Tuning a minibinder against a bacterial (2Fe-2S)-binding protein

The target is a bacterial (2Fe-2S)-binding protein.

Target sequence: MKSVTLTHTPDPVLVRTESRVLDVLLASKTSVLMACGGKGLCATCHVYVEEGAQNLTPMTPRERLSLKILTNVRPSSRLACQAKVVADGVKVAMPRGRYIVGTADLDALIGRRAEEPVLHPVDGRTLIQAGKIITRSRIEELKFVDVDVAEMHERSLSIHL

Starting binder sequence: GIEEIFEEVIEEVRRKIDEYIEEIRELIKEGIEERELRAFLRMLFIKVLYKALGGNPRRIERVRELYREREDLWLYREVKRRAA

Folding the sequences together gives this model.
């Protein structure tokens, strides 16, 4: 078993050697959207490795390619579905923001200020800045997100479960 | 017009594909499925499109329709041939 620390939870997570960082997030009940089904083709499993990057498997070709187009990429960036744990001491942080998989995710928030940036699930771009009021008009302007998600599902194996 | 915007977006997508061609060759050697490579190309198209149009919904929708009609399958086939 290998220990992984998540910055948003107090206790380390124990996983088998060669487990994906995604499996760590799922075991911790972290809300992780897999817009592409764990294929390394979307932003929703983007994480920052704060410690122990050498204790993860090397970047995969699809991971390297996707990270060239994702938003807010850092030298510490990995895709949780591609990076596998091979030793103790890995520490992982989630990007700041809330991914949505469609504009319906915002309906319950109408009239409230966004507590954190609202993020596009495909490329991680900010759709609504933190502090902005979520209005019906703003949600209508974002209906293109629903089309983007539908088209990714049509072209990939990901099924939103 | 919309045609000019579409052509600019596609040309930028093609420039990015040229920049990434060695990584794409690795994916093809590893046996990437057609659906997966098309998903990547759509991801790239989406990134370029929104950078170019800043979220204008009418223009985005029309350019997206042209991409589906003209380039979605054709671009995949072109990339596959170049990476062979």
């Amino acid at each position: 078993m290998k220990s992984v620390t998540l910055t948003h939870t107090p206790d380390p997570v124990l996983v088998r050697t060669e487990s994906r960082v995604l499996d760590v997030l799922l075991a911790s009940k972290t809300s992780v959207l897999m817009a592409c089904g764990g294929k390394g083709l979307c932003a929703t499993c983007h994480v920052y490795v704060e410690e122990g990057a050498q204790n993860l498997t090397p970047m995969t070709p699809r991971e390297r390619l996707s990270l060239k187009i994702l938003t807010n990429v850092r030298p510490s960036s990995r895709l949780a579905c591609q990076a596998k744990v091979v030793a103790d001491g890995v520490k992982v942080a989630m990007p700041r923001g809330r991914y949505i998989v469609g504009t319906a995710d915002l309906d319950a928030l109408i009239g409230r200020r966004a507590e954190e940036p609202v993020l596009h699930p495909v490329d991680g771009r900010t759709l609504i800045q933190a502090g902005k009021i979520i209005t019906r008009s703003r949600i209508e302007e974002l209906k293109f997100v629903d089309v983007d998600v539908a088209e990714m599902h049509e072209r990939s194996l990901s099924i939103h479960l | 017009g919309i045609e000019e915007i579409f052509e600019e977006v596609i040309e930028e997508v093609r420039r990015k594909i040229d920049e990434y061609i060695e990584e794409i060759r690795e994916l093809i050697k590893e046996g990437i499925e057609e659906r997966e490579l098309r998903a990547f190309l759509r991801m790239l198209f989406i990134k370029v499109l929104y950078k170019a149009l800043g979220g204008n919904p009418r223009r985005i929708e029309r350019v997206r329709e042209l991409y589906r009609e003209r380039e979605d399958l054709w671009l995949y086939r072109e990339v596959k041939r170049r990476a062979a």

All structures and binding changes described here are computational predictions, not experimental observations.

What happens when the binder's first helix takes Glu23 to His and Glu30 to Val?

Prediction: A large loss, with no reliable bound arrangement. In the starting design, which remains the baseline, Glu23 forms a salt bridge with target Lys68 and Glu30 rests against target Pro61. Removing acids beside this basic stretch of target helix may be the cause.

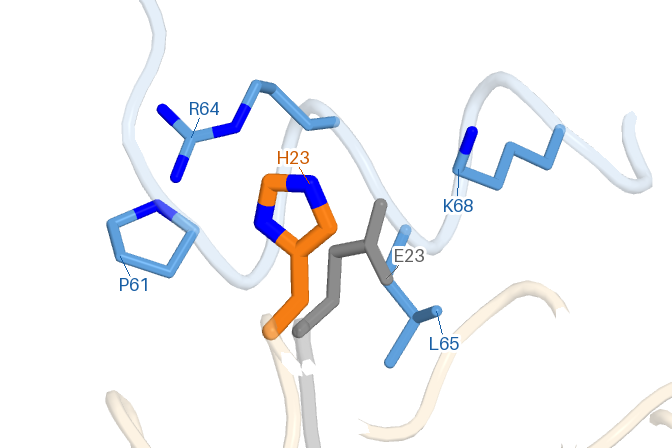
Glu23 to His, overlaid on the earlier pose near target Arg64 and Lys68, with the old side chain gray, the new one orange and target residues blue. These views use one predicted model apiece and draw its polar contacts as dashes; some don't hold up in repeat predictions, and the text doesn't count them.

How does the binder fare with Leu27 to Gln and Arg35 to Phe?

Prediction: It is expected to be a much weaker binder. Leu27 lies against target Pro61, Arg62 and Leu65, while Arg35, on the second helix, meets target Ser156 and Leu157. The mutant's placement is uncertain, but polar glutamine may suit the proline and leucine surface poorly.

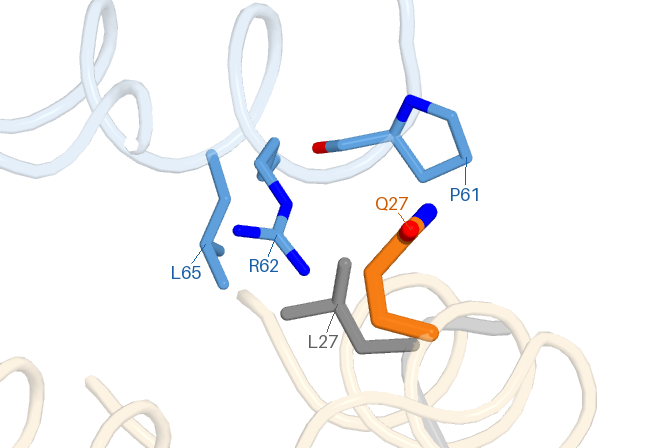
Leu27 to Gln, overlaid on the earlier pose beside target Pro61, Arg62 and Leu65.

What about Phe40 to Arg, in the second helix?

Prediction: A gain, and this mutant becomes the baseline. Phenylalanine contacts target Leu65 and Ile69, whereas arginine lies along target Leu41 and Arg62 and hydrogen-bonds to the backbone of target Lys39 and Gly40. Reaching that loop with a long hydrogen-bond donor seems to outweigh the nearby positive charge of Arg62.

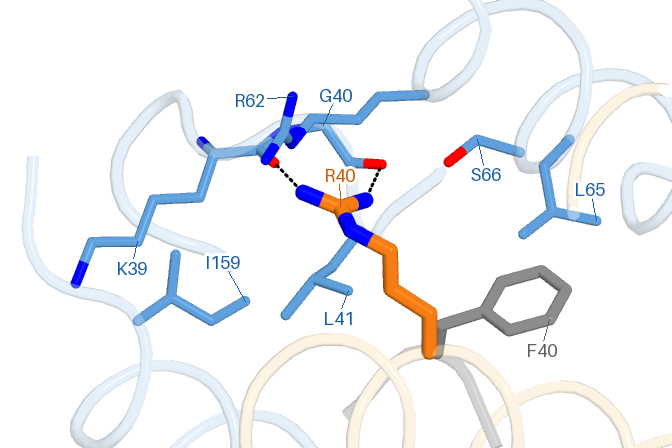
Phe40 to Arg, with target Lys39, Gly40, Leu41 and Arg62.

What does Ile32 to Arg do in a binder loop?

Prediction: The modelled interface deteriorates sharply, and no convincing complex emerges. Ile32 only grazes target Arg62. An arginine here might repel that residue or disturb the binder's own loop.

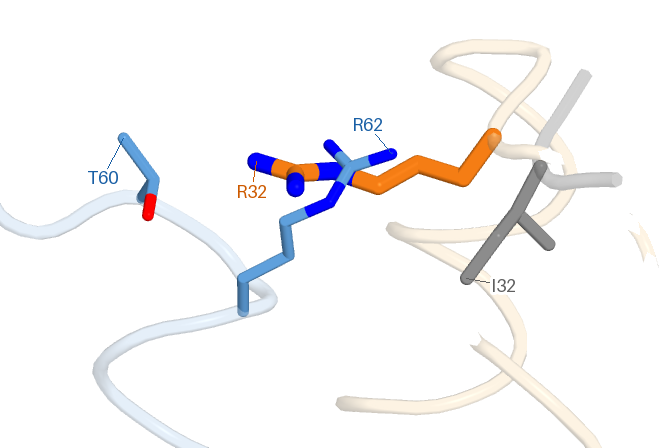
Ile32 to Arg, overlaid on the earlier pose near target Thr60 and Arg62.

What if Ile24 to Trp, Glu30 to Trp, Arg64 to His and Asp72 to Gln enter the binder together?

Prediction: The set is computed to be highly unfavorable, leaving the binding mode unresolved. In the baseline, Ile24 touches target Leu65, and binder Glu30, Arg64 and Asp72 pair with target Arg62, Asp148 and Arg155, respectively. Lost charge pairing and added bulk could both contribute.

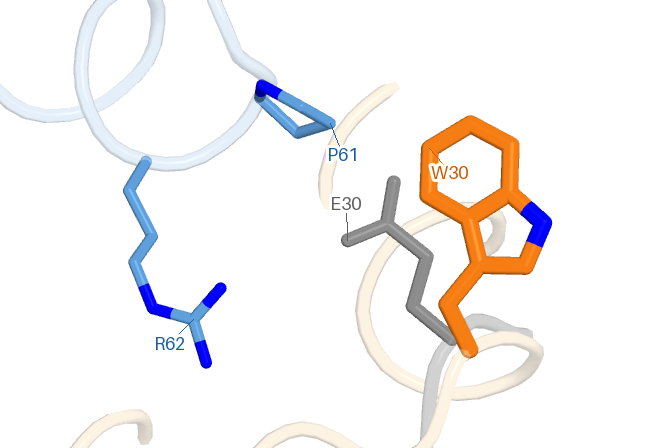
Glu30 to Trp, overlaid on the earlier pose beside target Pro61 and Arg62.

How does the first helix respond to Glu26 to Trp and Leu27 to Trp?

Prediction: This mutant is predicted to bind far more weakly, with no dependable pose. Both original residues sit against target Pro61, and Glu26 also forms a salt bridge with target Arg64. The tryptophans give up that charge and may be too large for the space.

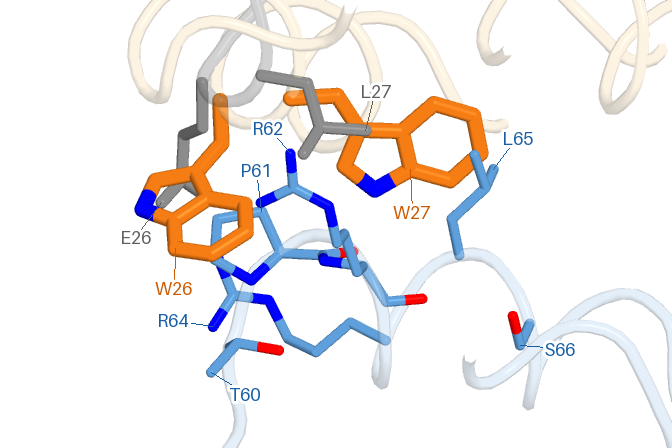
Glu26 to Trp and Leu27 to Trp, overlaid on the earlier pose around target Pro61, Arg62 and Arg64.

What follows from Lys47 to Tyr and Arg64 to Pro in the binder?

Prediction: A large loss, without a trustworthy bound structure. Lys47 normally hydrogen-bonds to the backbone of target Ile69, and binder Arg64 pairs with target Asp148. Proline removes that pairing and may also distort the third helix.

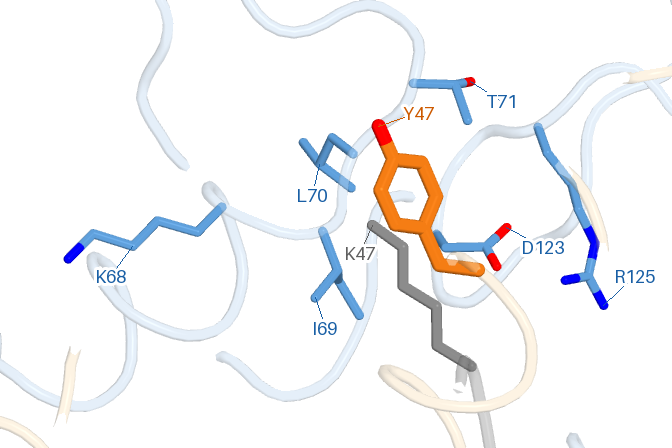
Lys47 to Tyr, with target Ile69, Leu70 and Thr71.

Where do Glu23 to Pro, Ile24 to Thr, Glu36 to Ala and Ala39 to Glu lead?

Prediction: The modelled interface deteriorates severely, and its geometry is unclear. The mutations remove the salt bridges from Glu23 to target Arg64 and Lys68, and from Glu36 to target Arg62. They also put polar groups where Ile24 meets target Leu65 and Ala39 meets target Arg155. Any of these, or a proline kink, could be responsible.

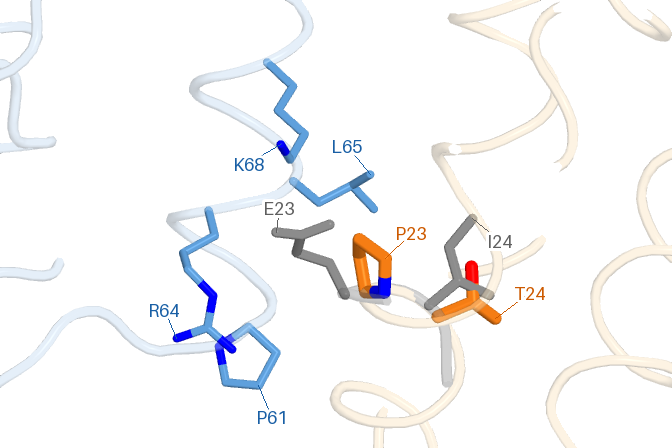
Glu23 to Pro and Ile24 to Thr, overlaid on the earlier pose near target Arg64, Leu65 and Lys68.

What is the effect of Met43 to Ala alone?

Prediction: A much weaker binder is expected. Met43 extends from the second helix to target Val122 and Met152, while alanine only brushes target Ile69 and Val122. Some first-helix contacts also disappear. This hydrophobic patch appears to need a long side chain to fill it.

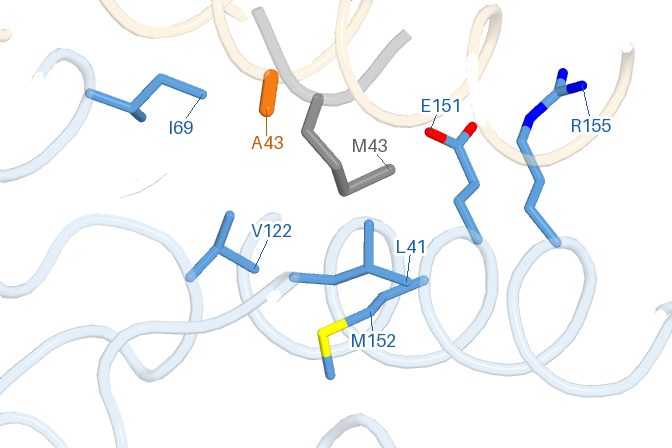
Met43 to Ala, with target Ile69, Val122 and Met152.

How do Ile32 to Gln and Tyr50 to Asn compare with the baseline?

Prediction: The mutant is predicted to bind more weakly. Binder position 32 stays at the fringe of target Arg62. Asn50 keeps tyrosine's contacts with target Arg125 and Phe144 and its hydrogen bond to target Asp148, adding one to target His120. It no longer packs against Asp148, however, which suggests that the ring's broad surface matters.

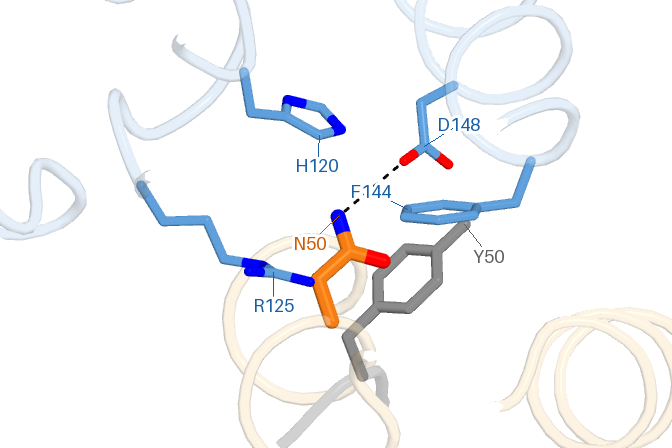
Tyr50 to Asn, with target His120, Arg125, Phe144 and Asp148.

And Glu23 to Gln together with Tyr50 to Leu?

Prediction: A large loss, with no well-defined complex. Glutamine lacks the charge that pairs with target Arg64 and Lys68, and leucine cannot make tyrosine's hydrogen bond to target Asp148. Their separate costs are unknown.

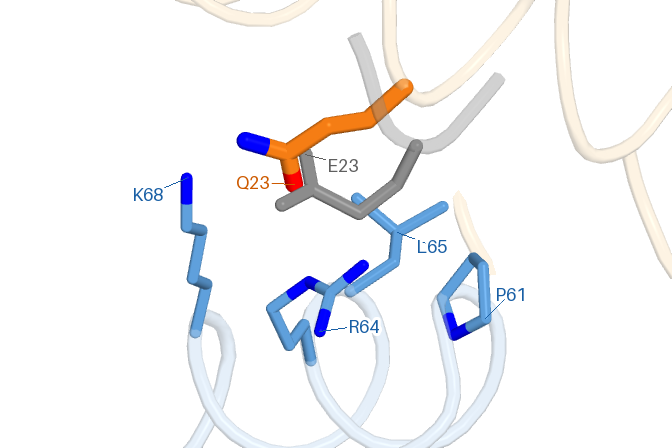
Glu23 to Gln, with target Arg64, Leu65 and Lys68.

What comes of Arg42 to Phe and Ile60 to Arg?

Prediction: The modelled interface improves, and both mutations join the baseline. Arg42 forms a salt bridge with target Glu151 but sits near the like charge of target Arg155. Phenylalanine lies against both, plausibly keeping the packing without the repulsion. Arg60, on the third helix, only skims target Phe144, though it may contribute too.

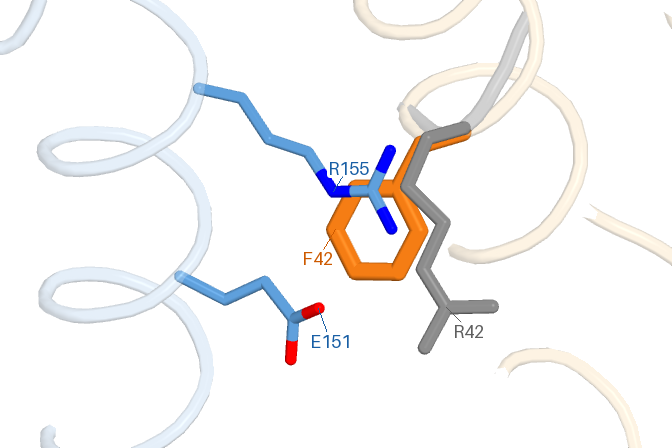
Arg42 to Phe, with target Glu151 and Arg155.

What if the binder now takes Phe42 to Gln, Met43 to Arg, Tyr50 to Asn and Leu66 to Pro?

Prediction: The combination is computed to be strongly unfavorable and cannot be placed with confidence. It removes the rings facing target Glu151 and Phe144 and puts a charge where Met43 meets target Leu41 and Met152. Leu66 has no lasting target contact, but proline there could disrupt the third helix.

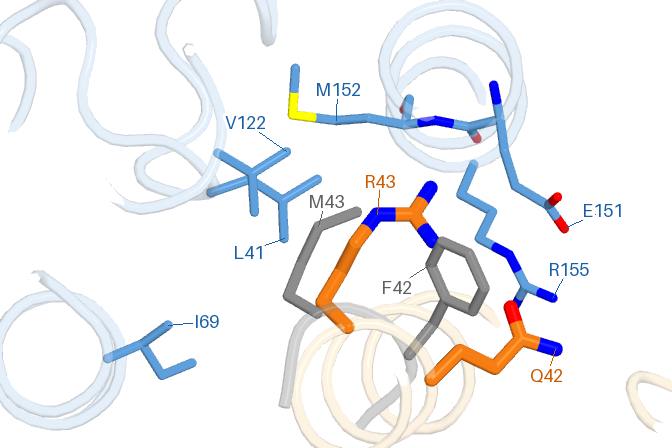
Phe42 to Gln and Met43 to Arg, overlaid on the earlier pose near target Leu41, Glu151 and Met152.

How does Asp72 to Glu play out in the third helix?

Prediction: Essentially no change, so the baseline stands. Either acid forms a salt bridge with target Arg155, suggesting that side-chain length matters little here.

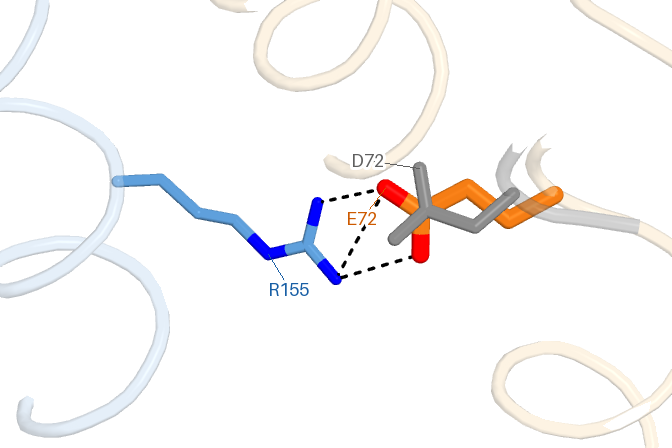
Asp72 to Glu, with target Arg155.

What does Arg35 to Lys do?

Prediction: The swap is computed to be about neutral and is not kept. Both side chains rest against target Ser158. A hydrogen bond from binder Tyr20 to the backbone of target Lys68 disappears at no evident cost.

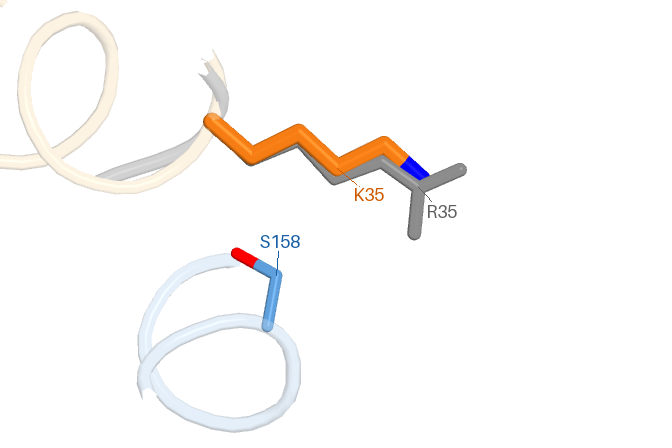
Arg35 to Lys, with target Ser158.

What happens with Lys29 to Arg, Ile46 to Leu, Ala52 to Tyr and Asp72 to Glu?

Prediction: The mutant is predicted to bind more tightly, and all four mutations carry forward. Leu46 settles against target Asp148, which isoleucine scarcely reaches. Glu72, neutral on its own, keeps the bridge to target Arg155, and binder positions 29 and 52 make no persistent target contact. A closer fit at 46 is plausible, but no mutant isolates it.

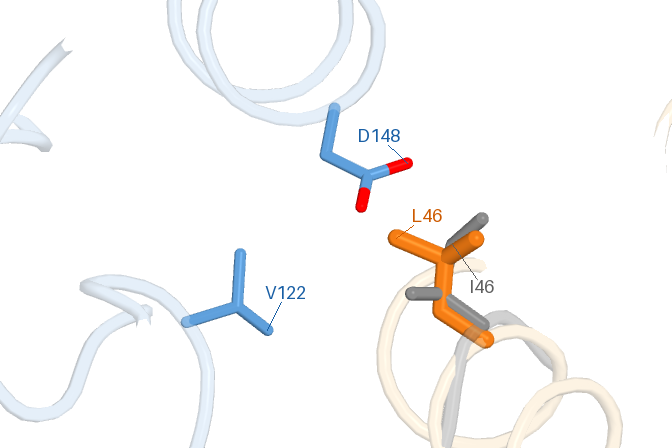
Ile46 to Leu, with target Val122 and Asp148.

How does the binder respond to Arg40 to Tyr, Lys47 to Arg, Arg68 to Phe and Glu72 to Pro?

Prediction: A loss, so none is kept. Tyr40 hydrogen-bonds to the backbone of target Gly40 and Arg62 but gives up arginine's bonds to target Lys39 and Ser66. Arg47 preserves the bond to target Ile69. Phe68 contacts target Val147 and Glu151 without the former salt bridge, and Pro72 lets go of target Arg155. The new packing apparently fails to repay the lost polar interactions.

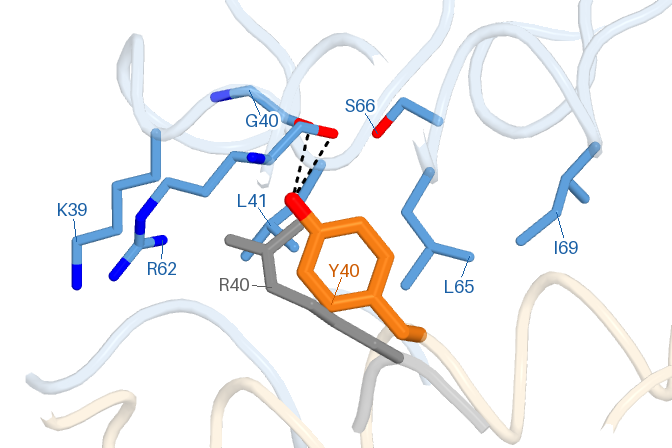
Arg40 to Tyr, with target Lys39, Gly40, Arg62 and Ser66.

The best design overall carries Lys29 to Arg, Phe40 to Arg, Arg42 to Phe, Ile46 to Leu, Ala52 to Tyr, Ile60 to Arg and Asp72 to Glu. Its interface is modelled with confidence, and it is expected to be a far stronger binder than the starting design.

Its sequence: GIEEIFEEVIEEVRRKIDEYIEEIRELIREGIEERELRARLFMLFLKVLYKYLGGNPRRRERVRELYREREELWLYREVKRRAA

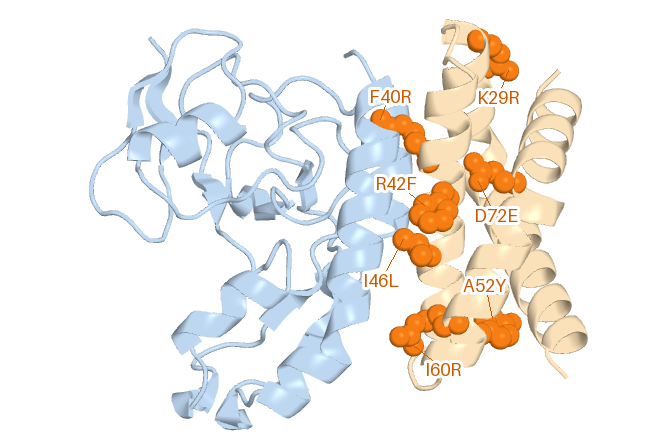
The whole final complex, with the target pale blue, the binder pale orange and side chains that differ from the start as orange spheres.

Against this target, the predictions favor close packing flanked by complementary charges. On the binder's first helix, that means acids at 23, 26 and 30 facing target Arg62, Arg64 and Lys68, with Tyr20 and Leu27 lying along the same target helix. On the third, it means arginines at 64 and 68 for target Asp148 and Glu151, and either acid at 72 for target Arg155.

On the second helix, single mutations support arginine at 40, which reaches the backbone of target Lys39 and Gly40, and a long hydrophobic side chain at 43. Less directly, the predictions favor an acid at 36, phenylalanine at 42, leucine at 46, a hydrogen-bond donor such as lysine at 47, and tyrosine at 50.

They disfavor alanine at binder position 43 and arginine at 32. Mutants that strip away salt-bridging acids, crowd the first helix with tryptophan or put proline in a helix also fare poorly, although those mutations appear only in combination.